# An antibody Fv against a putative iron-regulated membrane protein

Our target was a putative iron-regulated membrane protein from Aureimonas pseudogalii, possibly just one domain of it. The site was a largely helical surface with adjoining loops.

The target sequence: MPDIYAIAVSVTELAQPGIKPKDLIEAVRERHPAASKKQIVRGAFMAVITQVEAEPGKAARMHEAAISGVFDDSEPRSSGKGMKYNKKTPKSEK

The starting antibody Fv: VH: EVQLVESGAEVVKPGASVKMSCKASGYTFTLLVMHWIKQTPGQGLEWIGAINIEYGTTSYTQKFKVKATLTSDKSSSTAYMQLSSLTSEDSAVYFCARPELTPNGITIYWGQGTSVTVSS VL: DIVMTQSPASLTVSLGQRATISCRASKSINREGLNALHWYQQRPGQPPKLLIYLGSKLASGVPARFNGSGSGTDFTLNIHPVEEEDAATYYCQHPFGLLATFGSGTKLEIK

The predicted pose of the binder on its target:
Amino acid sequence: MPDIYAIAVSVTELAQPGIKPKDLIEAVRERHPAASKKQIVRGAFMAVITQVEAEPGKAARMHEAAISGVFDDSEPRSSGKGMKYNKKTPKSEK
Amino acid sequence: EVQLVESGAEVVKPGASVKMSCKASGYTFTLLVMHWIKQTPGQGLEWIGAINIEYGTTSYTQKFKVKATLTSDKSSSTAYMQLSSLTSEDSAVYFCARPELTPNGITIYWGQGTSVTVSS
Amino acid sequence: DIVMTQSPASLTVSLGQRATISCRASKSINREGLNALHWYQQRPGQPPKLLIYLGSKLASGVPARFNGSGSGTDFTLNIHPVEEEDAATYYCQHPFGLLATFGSGTKLEIK
């Protein structure tokens, strides 16, 4: 299981100026393919409370996007397009 | 081994501006983001804002958006804060602080503080 | 948005006894199973120093006689046994990005 500290470090490294929250979530998931939605959300929150960002507020926006269910796959990502991954997202997109 | 060294104390007149510095040294696991905190004598701590030294991106609390201007010099790993239109309410100690997130946890490095006295 | 209320404003504790400092958040600061609360010690003439992060985790180099507990809205810093070097002001902080806020502080004196 990915460490929420490692996920949080990735959030801070990947949160470059201008990156949109959805793209940031995807970039973090690519680096941590085994991370669940819960772990991504917890890692984003950890990044928020450490106050270490290239663009302040980016991790908070990612955290809010992750809570709202913007990405459909909340299960650990077992592949980055080169592997099968089953979708189990709810229908309530925000 | 991160160290933060702030510039020296300032005595300034009302209405003037002051610019202080915070120089960082040492290596870190995360990006160099410098936070600024105000401490008034006998009172609490107030978070002012933050700057990413590498990119120059800034954010401020609502209270300090007009009062404070954060800048940086990437080549010297130095963050600056300028306070404008000084009043006696700006007399305080100003700290720079650098949170660091590692796989092992959270730590925070602090400068020694810059005392600003606004005096007639 | 979130107000951090510390109590007491000051306390005096005999050497070797227990000091208990309280911090209350106006709203729950437990998010995602994490308590977003830090404790700091500030000795006279020094910058603040991180003691406890995430409600209960001991910062590097901090003695085990410091203990943080609580969850949600109510948090406690305990110091036991109190030593002379513990004379300082203690602050809690909710470190939420641009909404970072500090408690008003608790001055601990040793007698």

Let's call heavy-chain residues H: and light-chain residues L:, leaving the target's unprefixed. Numbering runs sequentially along each chain, without an antibody scheme. Each round mutated the baseline, meaning the best design so far, and only an improvement replaced it. Every structure and binding effect here came from computation rather than measurement.

## The heavy-chain loops

We began with H:T30R in CDR-H1, which was predicted to be favorable. The threonine had only grazed T12 and V52. The arginine sat near the target's R31, a like charge that hardly explains a gain, although the acidic E13 was also nearby. Elsewhere, H:P99 picked up contact with Q51. This became the baseline.

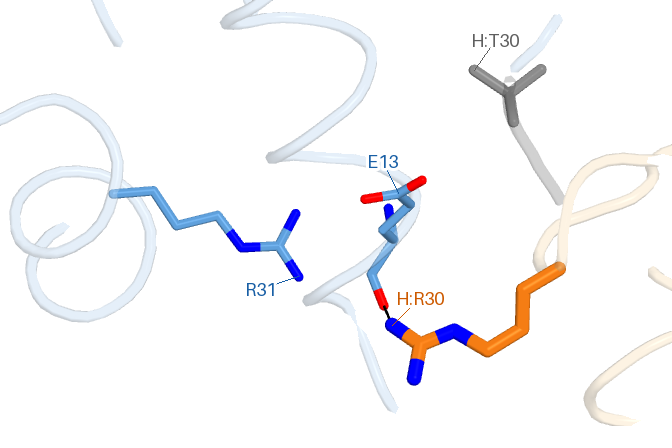
H:T30R near the target's E13 and R31, with the old binder laid onto the new pose, the old side chain gray, the new one orange and target residues blue. Here and below, any dashes link polar atoms that lie close in one sampled model; a bond that most other predictions lack is treated as absent in the text.

In round two, with H:S59Y + H:G105R, predicted binding improved. In CDR-H2, a serine hydrogen bond to E55 gave way to a tyrosine lying against A54 and E55. In CDR-H3, the arginine only brushed Y5, as the glycine had. The ring's broader contact was a plausible reason, but the pair came together, and both were carried forward.

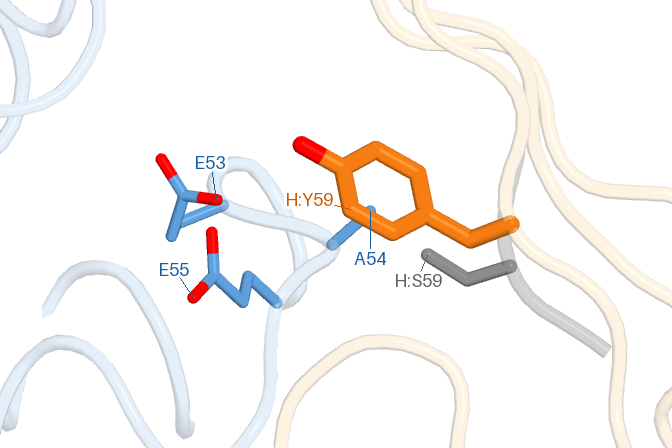
H:S59Y beside E53, A54 and E55.

## The light-chain loops and CDR-H2

Next, L:E32D + L:K57T was predicted to hinder binding severely. In CDR-L1, the glutamate had rested against V41, R42 and F45. Aspartate, one carbon shorter, kept the backbone hydrogen bond and contact with R42 but lost the other two. In CDR-L2, threonine gave up the lysine's faint touch on Y5. Lost reach may have mattered, though we could not apportion the blame.

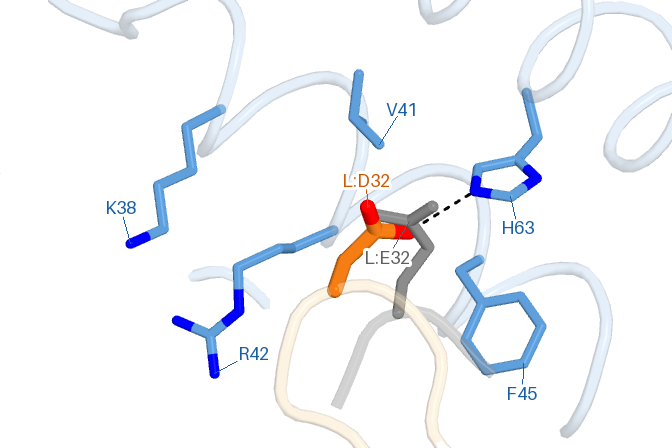
L:E32D among K38, V41, R42, F45 and H63.

With L:L98I in CDR-L3, the binder appeared to match the baseline in predicted binding. Both isomers touched P56 and made a backbone-to-backbone hydrogen bond with A54, a bond that needs no particular side chain. Extra contact with A54, from the isoleucine and H:H35, brought no clear benefit.

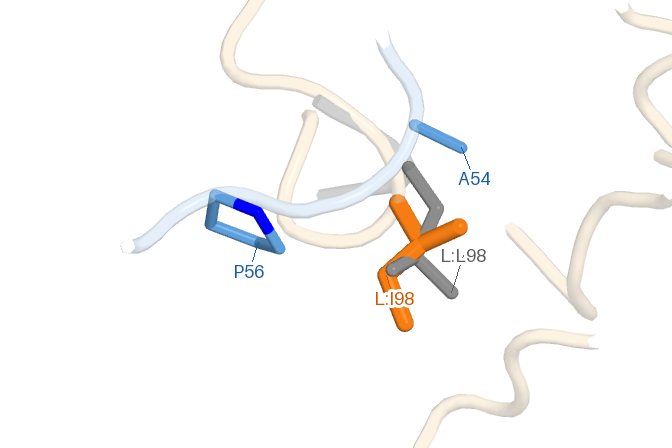
L:L98I next to A54 and P56.

In the H:Y55S variant, predicted recognition of the target was poorer. This CDR-H2 tyrosine had hydrogen-bonded to the backbone of E13 while lying along A15, Q16 and P17. Serine made no lasting contact. It has a hydroxyl too, but presumably lacked the length to deliver it and the ring to cover the loop.

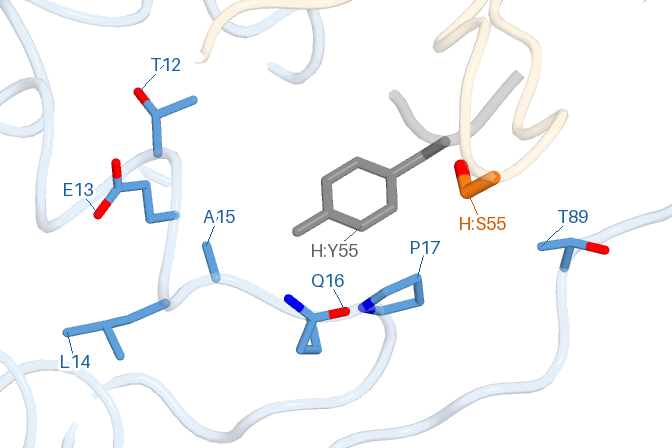
H:Y55S facing the stretch from T12 to P17.

Back in CDR-L3, L:F96L had no appreciable predicted effect. Leucine kept V48 and I49 but let go of F45 and P56, and the backbone hydrogen bonds from L:G97 and L:L98 disappeared. Meanwhile, L:E32 gained a hydrogen bond to H63 and L:H38 gained contact with I49, which perhaps compensated.

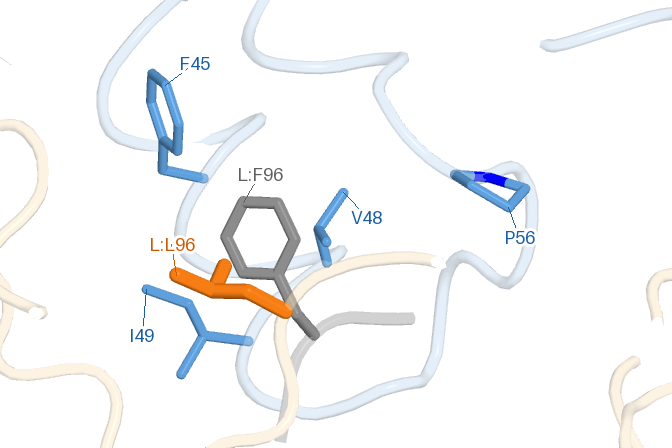
L:F96L with F45, V48, I49 and P56.

## CDR-H3

With H:L101E, predicted binding worsened sharply. The leucine had nestled among Y5, V9, T50 and V52, whereas the variant could not be placed on the target with confidence. Burying a carboxylate among such uncharged, largely nonpolar neighbors is costly, and that was the likely problem.

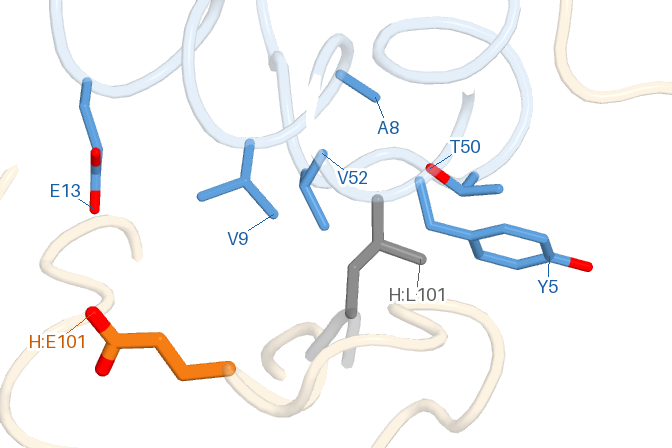
H:L101E laid onto the earlier design's pose, with Y5, A8, V9, E13, T50 and V52.

One position earlier, H:E100G was also predicted to hinder binding greatly. The glutamate had scarcely met V52, and glycine made no stable contact, so direct interactions explained little. But the pose shifted, and H:Y55 lost its hold on E13, A15 and Q16. Glycine's flexibility may have unsettled a loop that helped position the whole antibody.

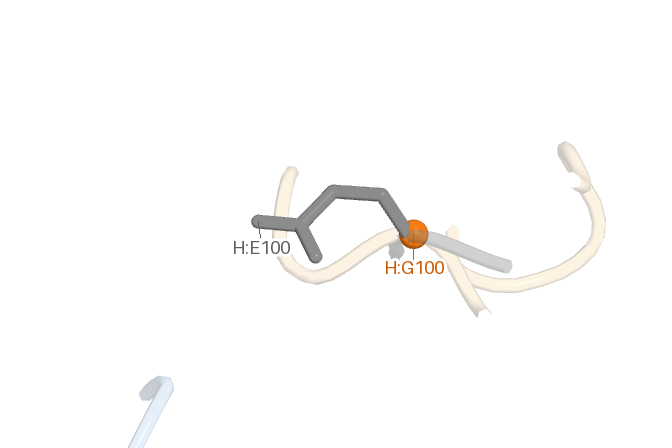
H:E100G, with the old binder laid onto the new pose and no target residue close enough to draw.

## CDR-H2 and CDR-L3

With H:Y59S + L:P95I, the binder was predicted to underperform the baseline. The restored serine only skimmed A54 and E55. In CDR-L3, proline had touched I49 and Q51, while isoleucine kept just Q51 and removed proline's backbone constraint. H:T57 gained contact with P17, but either mutation could have caused the decline.

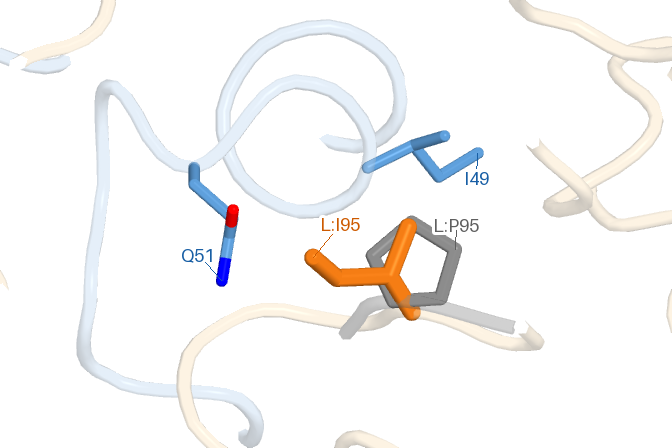
L:P95I beside I49 and Q51.

In the L:Q93T variant, modelled recognition was poorer. The CDR-L3 glutamine had made only marginal contact with Q51, and threonine made none that persisted. Notice, though, that L:H38 lost its hydrogen bond to the backbone of I49. The glutamine may have been supporting its neighbors.

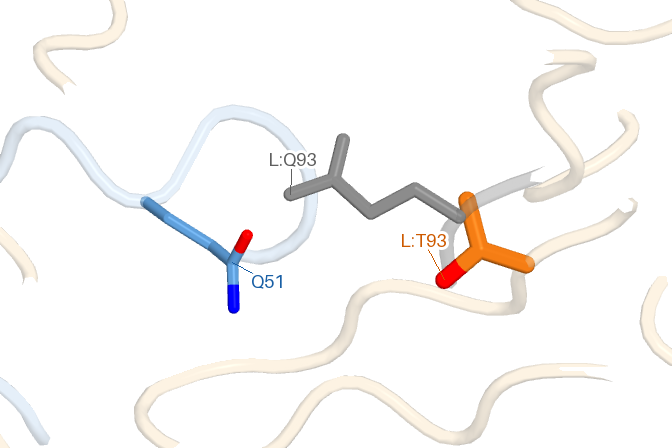
L:Q93T near Q51.

H:Y59R was predicted to be strongly unfavorable. Arginine touched P56 instead of A54 and E55, and the pose moved. H:Y55 lost its bond to E13 and its contact with A15, and H:L101 lost V52, with scattered gains elsewhere. This single mutation suggested that the ring suited the spot better than a flexible, charged side chain, even with an acidic residue close by.

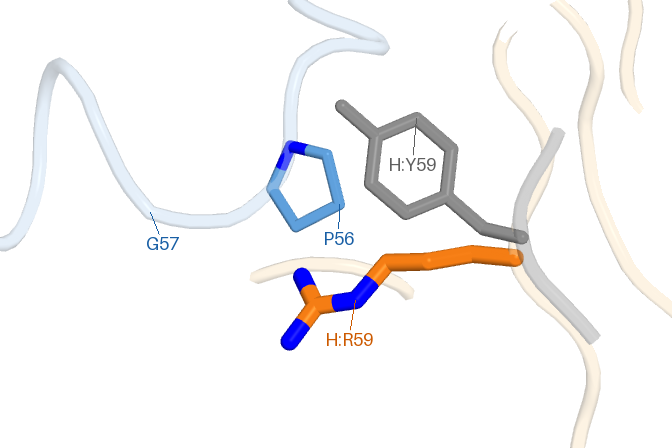
H:Y59R by P56 and G57, with the old binder laid onto the new pose.

## CDR-L1 and the heavy-chain loops

With L:L34F in CDR-L1, predicted binding held steady. Leucine had spanned I4, R42, F45, M46 and I49, and phenylalanine retained R42, M46 and I49. L:R31 and L:F96 also lost F45, and L:H38 lost its hydrogen bond, while L:L54 gained I49. This patch seemed to tolerate some rearrangement.

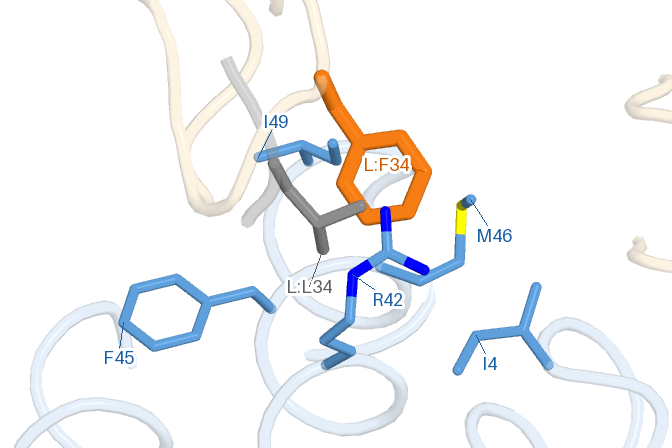
L:L34F against I4, R42, F45, M46 and I49.

Two residues along, L:A36Y was predicted to hinder binding badly. Alanine's methyl group had sat against I49, and with tyrosine no reliable pose emerged. There was probably too little room for a ring.

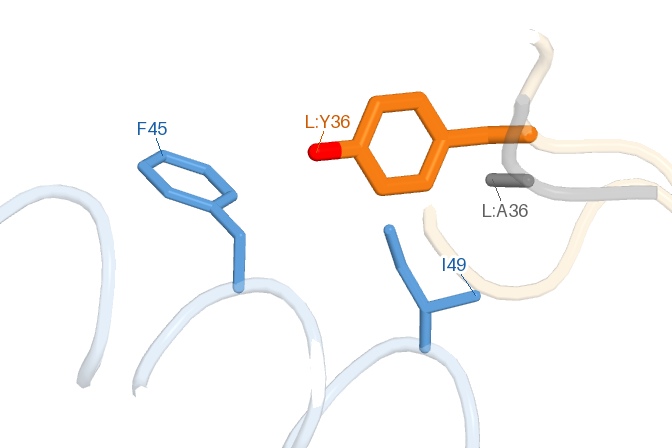
L:A36Y laid onto the earlier design's pose, with F45 and I49.

With H:Y55K + L:G33V, the binder was predicted to fall far below the baseline. Lysine replaced the ring that had engaged E13 and A15 through P17, and valine replaced a CDR-L1 glycine that just brushed R42. The pose was too uncertain to read new contacts. Losing the tyrosine had already hurt on its own, but a branched residue could also have strained the light-chain loop.

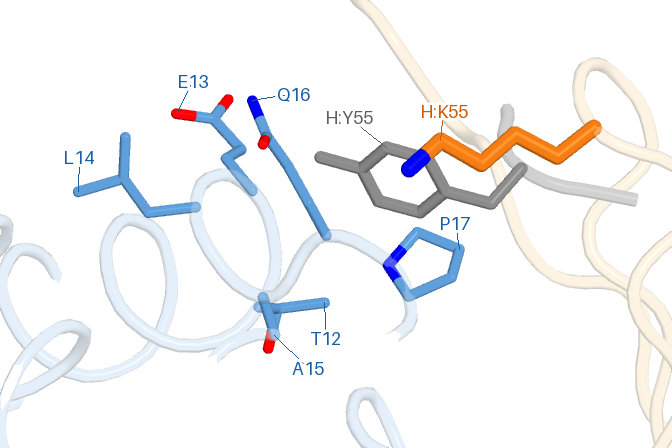
H:Y55K laid onto the earlier design's pose, facing T12 through P17.

In the H:Y59D + L:G33P variant, predicted recognition was far poorer. Aspartate left A54 and E55 for P56, while proline pressed against R42. The pose shifted, and H:Y55 again lost E13, A15 and Q16. Repulsion from the target's acidic loop or a stiffened CDR-L1 might have contributed, although arginine at H:59 had caused a similar shift with the opposite charge.

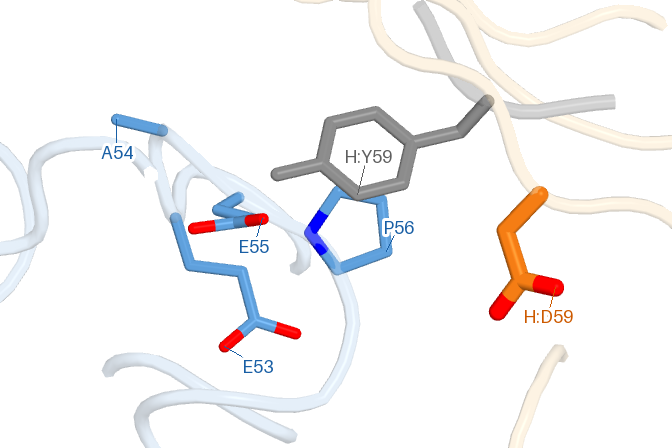
H:Y59D beside E53, A54, E55 and P56.

L:L34H had essentially no predicted effect. Of leucine's partners, histidine kept only M46 and I49, and the surrounding contacts changed just as they had with phenylalanine. All three residues reached M46 and I49, which may have been enough here.

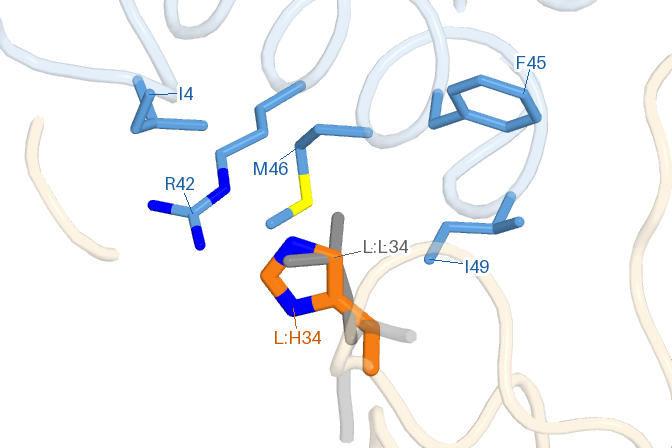
L:L34H with I4, R42, F45, M46 and I49.

With H:L101H in CDR-H3, predicted binding improved. Histidine preserved leucine's contacts with Y5, V9, T50 and V52, and added hydrogen bonds to T50 and the backbone of Y5. H:N104 and H:I106 also engaged Y5, and L:L54 gained I49. Unlike glutamate, histidine can stay neutral, so it could plausibly fill the pocket and satisfy its polar groups without burying a charge. This mutation was kept.

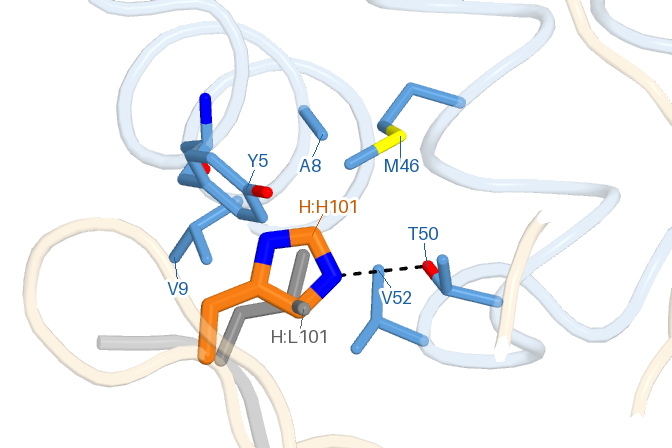
H:L101H among Y5, A8, V9, M46, T50 and V52.

## The interface as a whole

The best design carried H:T30R + H:S59Y + H:L101H + H:G105R, with the light chain unchanged. It was predicted to bind far better than the starting Fv, with a confidently modelled interface. In that model, H:R30 formed a salt bridge with E13, a possible reason for its earlier benefit.

The final sequence: VH: EVQLVESGAEVVKPGASVKMSCKASGYTFRLLVMHWIKQTPGQGLEWIGAINIEYGTTYYTQKFKVKATLTSDKSSSTAYMQLSSLTSEDSAVYFCARPEHTPNRITIYWGQGTSVTVSS VL: DIVMTQSPASLTVSLGQRATISCRASKSINREGLNALHWYQQRPGQPPKLLIYLGSKLASGVPARFNGSGSGTDFTLNIHPVEEEDAATYYCQHPFGLLATFGSGTKLEIK

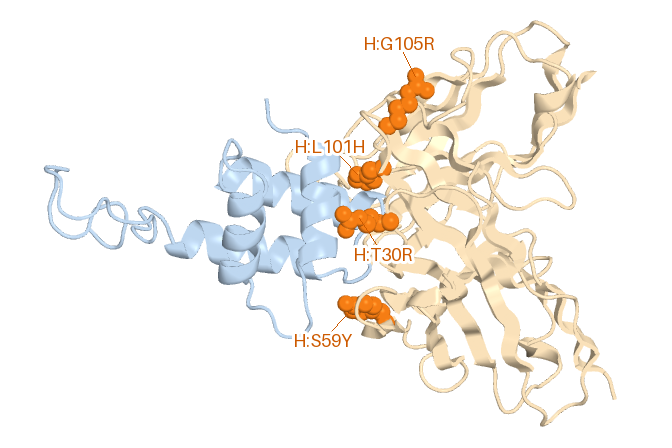
The whole final complex, with the target pale blue, the binder pale orange and side chains that differ from the start as orange spheres.

So what did this target want? On the heavy chain, the predictions favored three rings: histidine at H:101 for packing and hydrogen bonding around Y5 and T50, tyrosine at H:55 along E13 to P17, and tyrosine at H:59 against A54 and E55. They also favored arginine at H:30, within reach of E13.

On the light chain, they favored covering the nonpolar patch of F45, M46, V48 and I49, with a small residue at L:36. There was latitude at L:34, L:96 and L:98, though no substitution there helped. H:E100 and L:Q93 were best left alone despite their sparse contacts.

The predictions argued against a negative charge at H:101, a charged replacement at H:59, loss of the ring at H:55 and bulk at L:36. More tentatively, since they changed only in pairs, they favored keeping L:E32, L:G33, L:K57 and L:P95.